Reshaping a nanobody against a DUF6966 domain

The starting design was a 122-residue nanobody, modelled with all three of its binding loops (CDRs) against a largely helical site on a DUF6966 domain-containing protein from the Telluria group. All structures here were computed, and every effect on binding was a judgment of the modelled interface, not a measurement.

Target sequence: MQENVQTVLLEMASLLRAYYDTDWGKAYEKLANYIVVSPDETARRILASYGGMGSINDVVLTSAGRPLIEENNRFDLLRSQLKRLCLNSLNGPSIS

Starting nanobody sequence: QVQLQESGGGLVQAGGSLRLSCAASGNISSLSNMGWYRQAPGKEREFVAGIVWFGATNYADSVKGRFTISRDNAKNTVYLQMNSLKPEDTAVYYCAVTVFRLSGGGRFEDYWGQGTQVTVSS

Residues are numbered sequentially along each chain, not by an antibody scheme. In CDR1, the binder's Leu31 lay against target Arg44, Arg45 and Ala48, while its Asn33 hydrogen bonded to the target backbone. In CDR2, Val52, Phe54 and Ala56 gathered around target Trp24, and binder Trp53 rested on target Leu31, Arg45 and Ala48. CDR3 covered much of the stretch from target Leu47 to Gly52 and reached target Leu90. Framework residues Tyr37 and Phe47 met target Met53.

The first variant changed binder Phe108 to Tyr and Glu109 to Arg in CDR3, and its predicted binding was better than that of the starting design. Tyr108 stayed against target Tyr50 and Gly51, traded contact with target Ala48 for Leu47, and hydrogen bonded to that leucine's backbone. Binder Gly105 also gained a backbone hydrogen bond to target Asn91. Position 109 had no lasting contact before or after, so the new hydroxyl was a plausible but unproven cause. Both substitutions were kept.

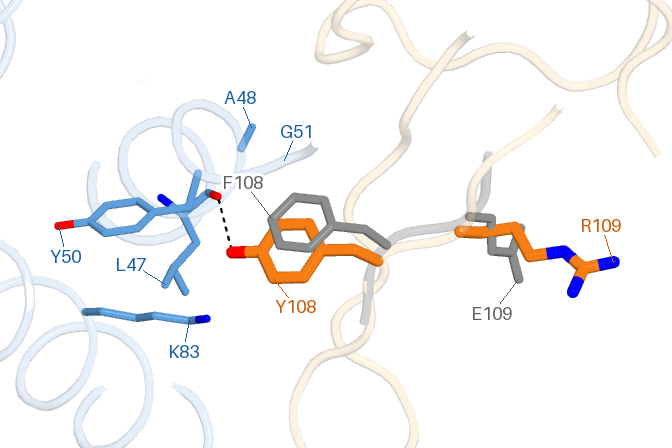
Binder Phe108 to Tyr and Glu109 to Arg, with old side chains in gray, new ones in orange, and target Leu47, Ala48, Tyr50, Gly51 and Lys83 in blue. The close-ups each come from a single predicted structure, whose polar contacts are dashed; some don't hold up in repeat predictions, and the text doesn't count them.

The computed verdict on binder Leu31 to Gln, Gly105 to Thr and Tyr108 to Phe was greatly reduced binding. The nanobody could no longer be placed confidently on the target, leaving no new contacts to read. The substitutions removed a hydrophobic side chain from CDR1 and both a flexible glycine and a hydroxyl from CDR3, any of which might have mattered.

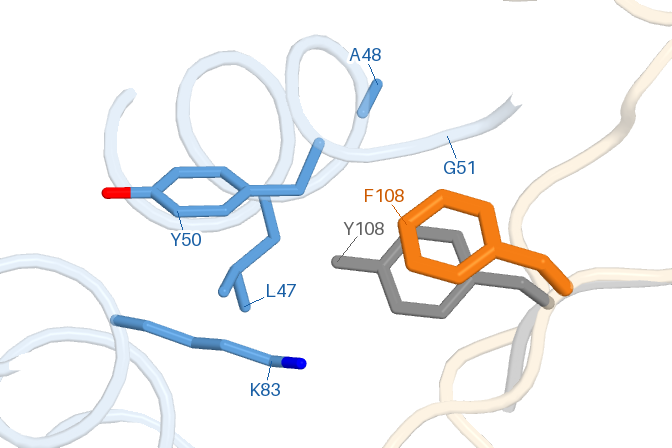
Binder Tyr108 to Phe, with target Leu47, Ala48, Tyr50 and Gly51.

When binder Leu31 alone was changed to Asp, predicted affinity slipped. Leucine had rested on target Arg45 and Ala48, whereas aspartate only grazed them. A negative charge beside arginine can look attractive, but this spot seemed to prefer nonpolar contact with the alanine and the arginine's carbon chain.

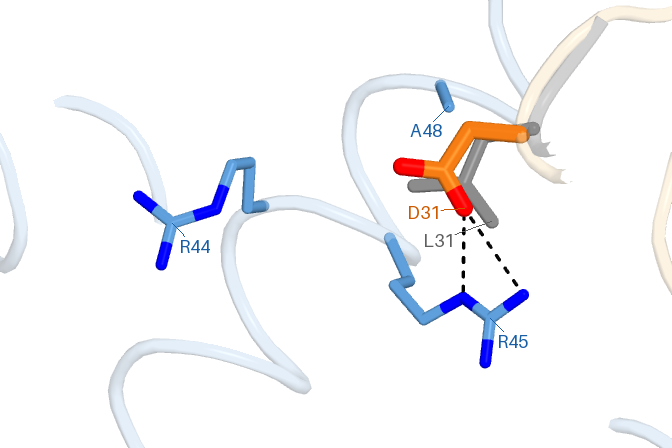
Binder Leu31 to Asp, with target Arg44, Arg45 and Ala48.

For the variant with binder Leu31 to Asn and Ala56 to Ile, binding was predicted to deteriorate sharply. Like aspartate, the polar Asn31 hardly reached target Arg45 and Ala48. In CDR2, Ile56 extended beyond target Trp24 to Asp23 and Ala27, but binder Thr57 lost its backbone hydrogen bond to that tryptophan. Either substitution could have contributed.

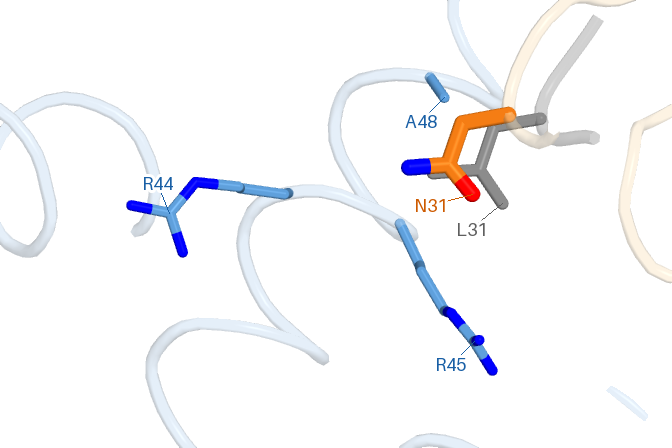
Binder Leu31 to Asn, with target Arg44, Arg45 and Ala48.

Modelled binding after binder Val52 to Ala, Tyr108 to Phe and Arg109 to Glu was far worse than that of the best design so far. The shorter Ala52 gave up most of valine's contact with target Trp24, and Phe108 lacked the hydrogen bond to the target Leu47 backbone. Two separate patches were weakened, and their shares of the loss could not be told apart.

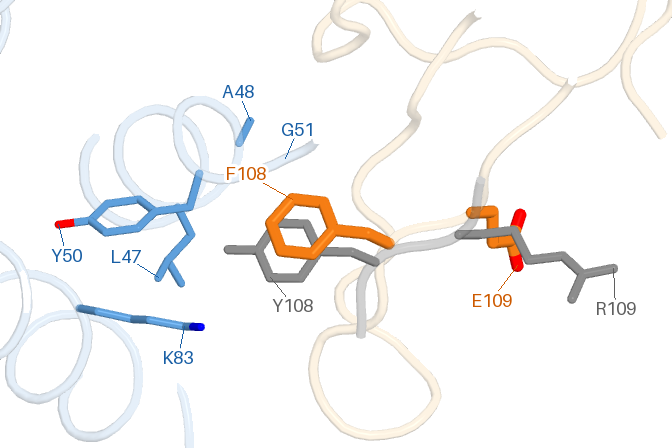
Binder Tyr108 to Phe and Arg109 to Glu, with target Leu47, Tyr50, Gly51 and Lys83.

The computed verdict on binder Arg107 to Tyr in CDR3 was improved binding. Neither side chain held a consistent contact with the target, so direct interactions did not explain the gain. Binder Phe100 exchanged contact with target Ala48 for Leu87, suggesting that the loop had settled differently. Tyr107 was carried forward.

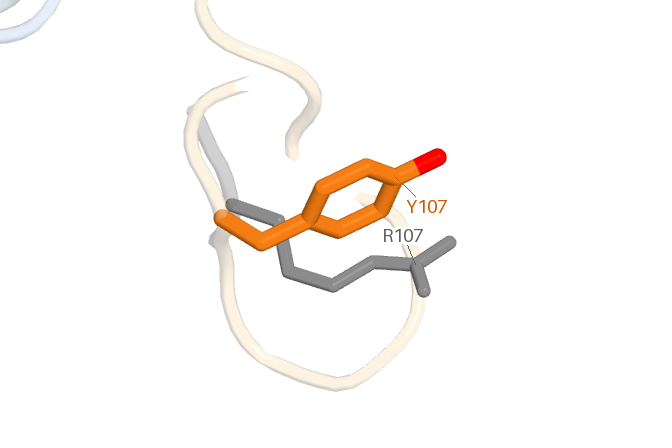
Binder Arg107 to Tyr, with no target residue near enough to be drawn.

With binder Val52 changed to Leu and Tyr108 to Phe, predicted affinity fell steeply. Leu52 kept target Trp24 and also reached target Ser49 and Ser55. However, Phe108 again gave up the bond to the target Leu47 backbone, and binder Phe100 returned from target Leu87 to Ala48. The larger leucine either failed to compensate or was itself a poor fit.

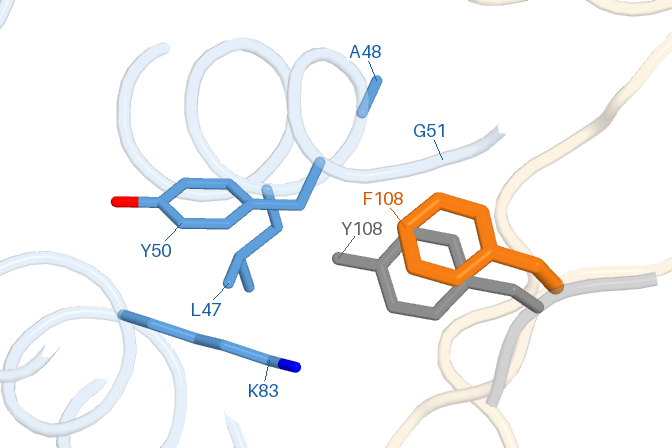
Binder Tyr108 to Phe, with target Leu47, Ala48, Tyr50 and Gly51.

For binder Leu31 to Tyr together with Ala56 to Ser, binding was expected to weaken. Tyr31 lay against target Arg45 and hydrogen bonded to it, but left target Ala48. Ser56 only brushed target Asp21, Asp23 and Trp24, where alanine had sat against the tryptophan. The new hydrogen bond apparently did not repay the lost nonpolar contacts.

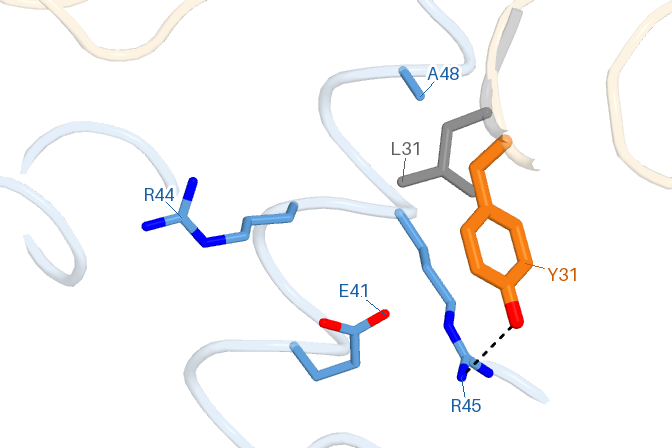
Binder Leu31 to Tyr, with target Glu41, Arg44, Arg45 and Ala48.

After binder Thr57 to Lys and Asn58 to Tyr in CDR2, plus Arg101 to Val in CDR3, predicted binding was better than that of the best design so far. The contacts offered no clear reason. Position 57 lost its backbone hydrogen bond to target Trp24, and position 58 lost its bond to target Tyr20 while staying on target Gly54. Position 101 had no stable contact either way, and binder Phe54 drew away from target Tyr28 and Ser49. A flat aromatic ring may cover a glycine better than asparagine does, but no variant isolated that effect. All three substitutions were kept.

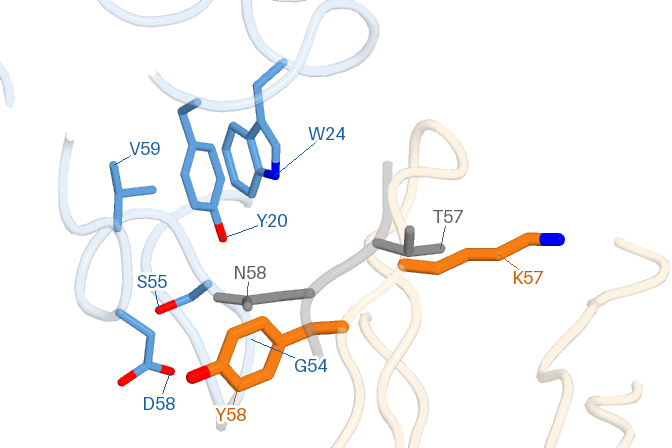
Binder Asn58 to Tyr and Thr57 to Lys, with target Tyr20, Trp24, Gly54 and Ser55.

The computed verdict on binder Ala56 to Phe was reduced binding. The ring retained alanine's contact with target Trp24 and added target Tyr20 and Asp21. Touching more residues did not help, perhaps because a hydrophobic group now shielded an acidic side chain from water.

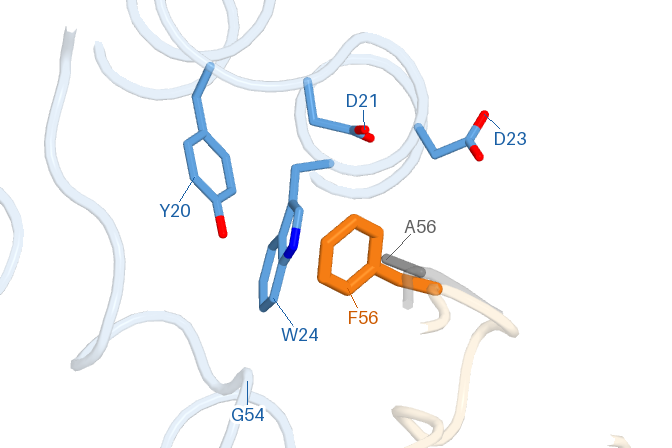
Binder Ala56 to Phe, with target Tyr20, Asp21, Asp23 and Trp24.

When CDR3 received Thr98 to Ser, Leu102 to Val and Gly105 to Tyr, modelled affinity dropped sharply. Lacking threonine's methyl group, Ser98 scarcely met target Gly51 and Gly52. Val102 kept target Leu90 and added target Arg44, while Tyr105 preserved the backbone bond to target Asn91 and binder Gly104 formed another. The thinner cover over the target glycines was the clearest loss, though it could not be singled out as the cause.

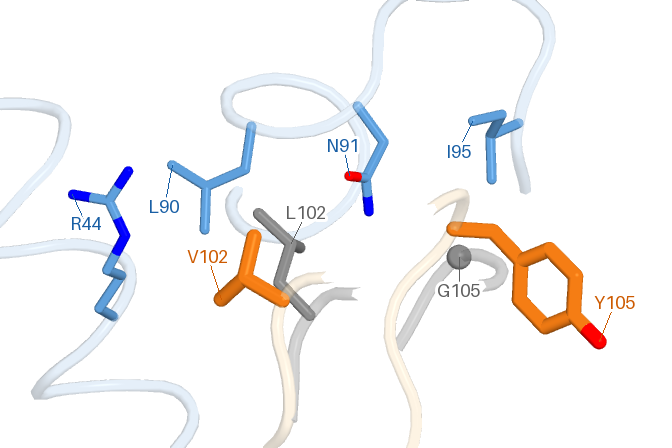
Binder Leu102 to Val and Gly105 to Tyr, with target Arg44, Leu90, Asn91 and Ile95.

For binder Ala56 to Ile on its own, binding was predicted to deteriorate greatly. Ile56 touched target Asp23 as well as Trp24, while over in CDR1, binder Leu31 lost target Ala48. Isoleucine cost more than the larger phenylalanine had, which suggested that branching close to the backbone was especially awkward here and might have nudged the whole nanobody.

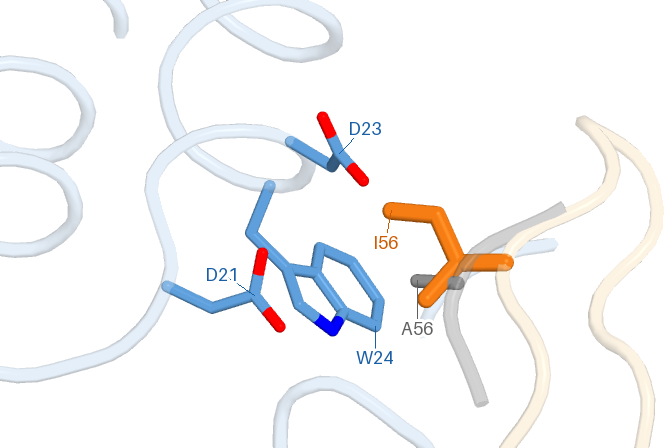
Binder Ala56 to Ile, with target Asp21, Asp23 and Trp24.

Predicted binding after binder Leu102 to Phe was worse than that of the best design so far. This CDR3 position remained against target Leu90 and gained target Arg44, so no missing contact accounted for the decline. A rigid ring may have fitted the space less comfortably than leucine.

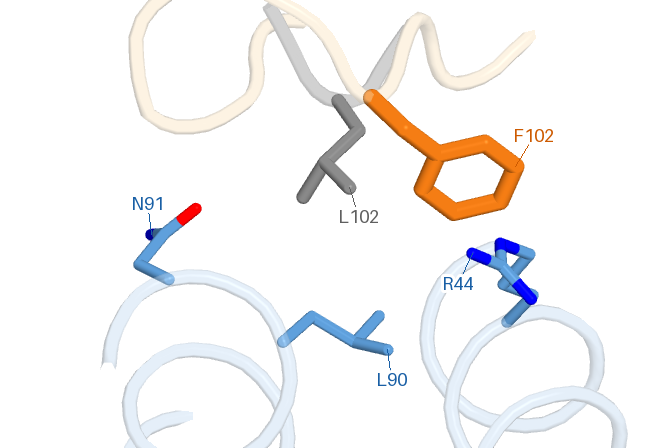
Binder Leu102 to Phe, with target Arg44, Leu90 and Asn91.

The computed verdict on binder Phe54 to Asn in CDR2 was much weaker binding. Phenylalanine had covered target Trp24 and Ala27, a nonpolar patch that the small amide only skimmed. CDR1 also rearranged: binder Leu31 left target Arg45 and Ala48, and binder Ser32 replaced Asn33 in bonding to that alanine's backbone. The ring therefore seemed to help position more than its own loop.

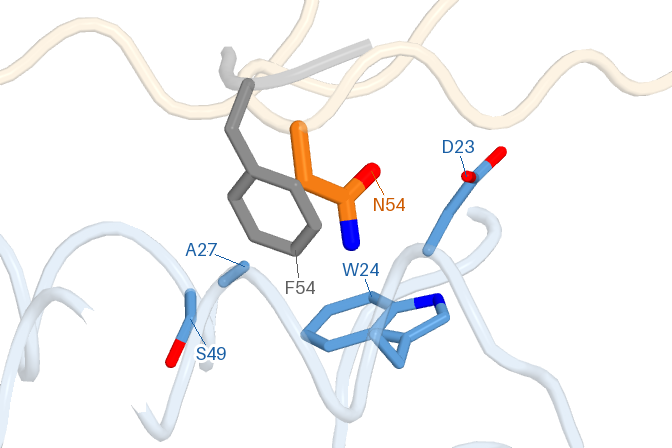
Binder Phe54 to Asn, with target Asp23, Trp24, Ala27 and Ser49.

When binder Phe54 was changed to Tyr, predicted affinity plunged. No reliable placement of the nanobody emerged, although only a hydroxyl had been added. One inference was that the surface at target Trp24 and Ala27 had neither room nor a partner for a polar group at the ring's tip.

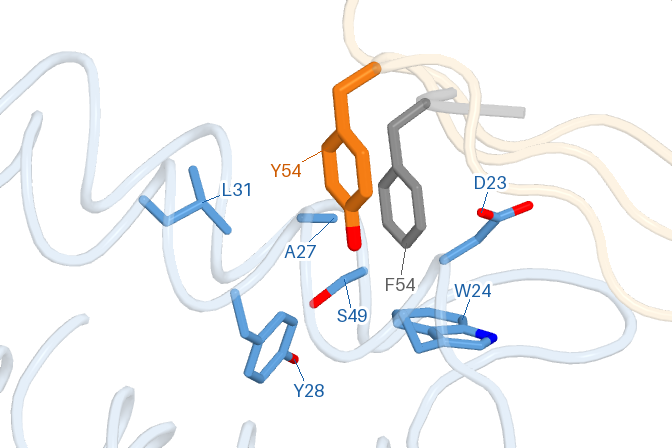
Binder Phe54 to Tyr, with target Trp24, Ala27, Tyr28, Leu31 and Ser49.

For the variant with binder Val52 to Tyr, Ala56 to Pro and Gly105 to Met, binding was expected to worsen severely. Tyr52 spread beyond target Trp24 and hydrogen bonded to the backbone of target Gly51 and Ser55, while Pro56 stayed on the tryptophan. Yet Met105 lost the backbone bond to target Asn91, and binder Leu31 and Asn33 both let go of target Ala48. Extra bulk in CDR2 may have won local contacts by displacing CDR1.

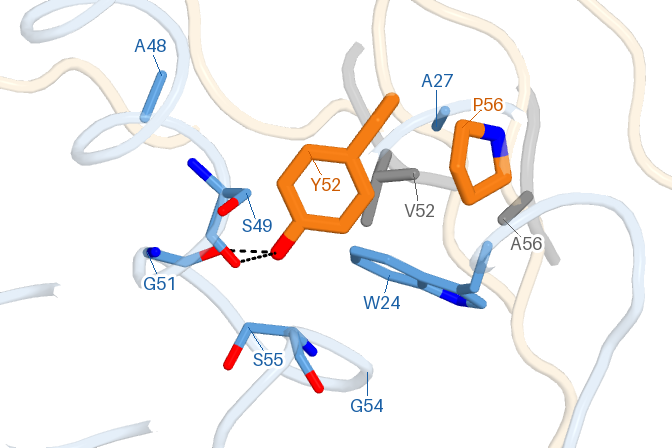
Binder Val52 to Tyr and Ala56 to Pro, with target Trp24, Ser49, Gly51, Gly54 and Ser55.

Modelled binding after binder Tyr108 to Arg was far worse than that of the best design so far. Tyrosine had lain against target Leu47, Tyr50 and Gly51 and bonded to the leucine's backbone, but with arginine the complex was too uncertain to interpret. Although arginine can donate hydrogen bonds, its flexible, charged chain was probably a poor replacement for the ring.

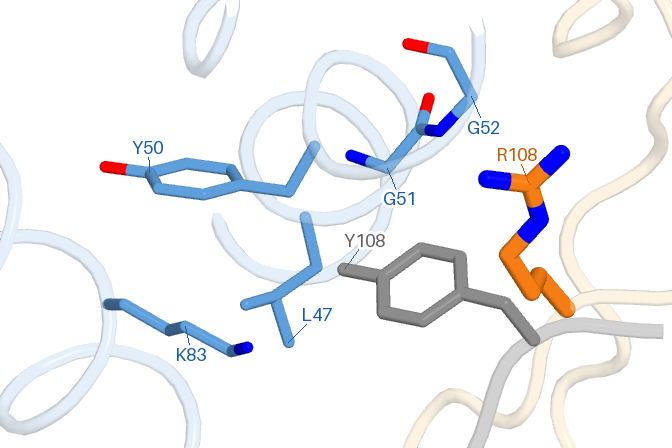
Binder Tyr108 to Arg, with target Leu47, Tyr50, Gly51 and Lys83.

The computed verdict on binder Tyr58 to Asn with Tyr108 to Leu was greatly reduced binding. Asn58 regained its hydrogen bond to target Tyr20 and added one to the target Gly54 backbone. Leu108, however, touched only target Gly51 and made no hydrogen bond, and binder Gly105 lost its bond to target Asn91. The looser CDR3 was a likely contributor, although removing Tyr58 may also have counted.

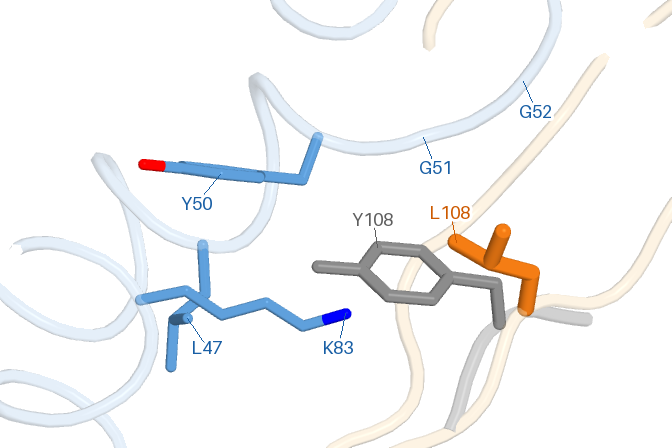
Binder Tyr108 to Leu, with target Leu47, Tyr50, Gly51 and Gly52.

The best design overall carried Thr57 to Lys, Asn58 to Tyr, Arg101 to Val, Arg107 to Tyr, Phe108 to Tyr and Glu109 to Arg. Its interface was modelled with confidence, and its predicted binding was far better than that of the starting design.

Final nanobody sequence: QVQLQESGGGLVQAGGSLRLSCAASGNISSLSNMGWYRQAPGKEREFVAGIVWFGAKYYADSVKGRFTISRDNAKNTVYLQMNSLKPEDTAVYYCAVTVFVLSGGGYYRDYWGQGTQVTVSS

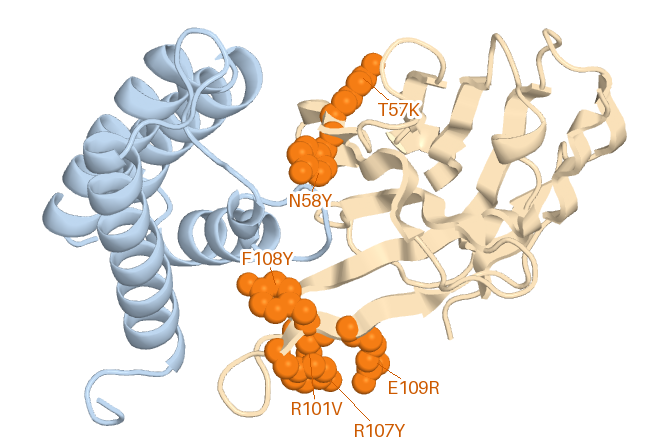
The whole final complex, with the target in pale blue, the binder in pale orange and the side chains that differ from the start as orange spheres.

The predictions favored a binder that laid close-fitting nonpolar and aromatic side chains on this target and hydrogen bonded to its exposed backbone. Around target Trp24, that meant Phe at binder position 54 and a small Ala at 56, with Val at 52 supported only by combined substitutions. Against target Arg45 and Ala48, it meant a hydrophobic Leu at binder position 31. In CDR3, Tyr108 supplied both ring contact and a bond to the target Leu47 backbone, Leu102 suited target Leu90, and the best design retained Thr98 over the target glycines and Gly105 beside target Asn91.

Binder Asn33, Tyr37, Phe47, Trp53 and Phe100 also carried the interface but were never varied. Tyr58 was favored as part of a group, and Tyr107 showed that a binder residue could improve predicted binding without steady contact of its own.

The predictions argued against polar replacements at binder positions 31 and 54, bulky or branched ones at 56, Phe at 102 and loss of the tyrosine at 108. They also gave no reason to pursue extra contacts for their own sake, since larger side chains repeatedly reached more of the target in variants that were predicted to bind less well.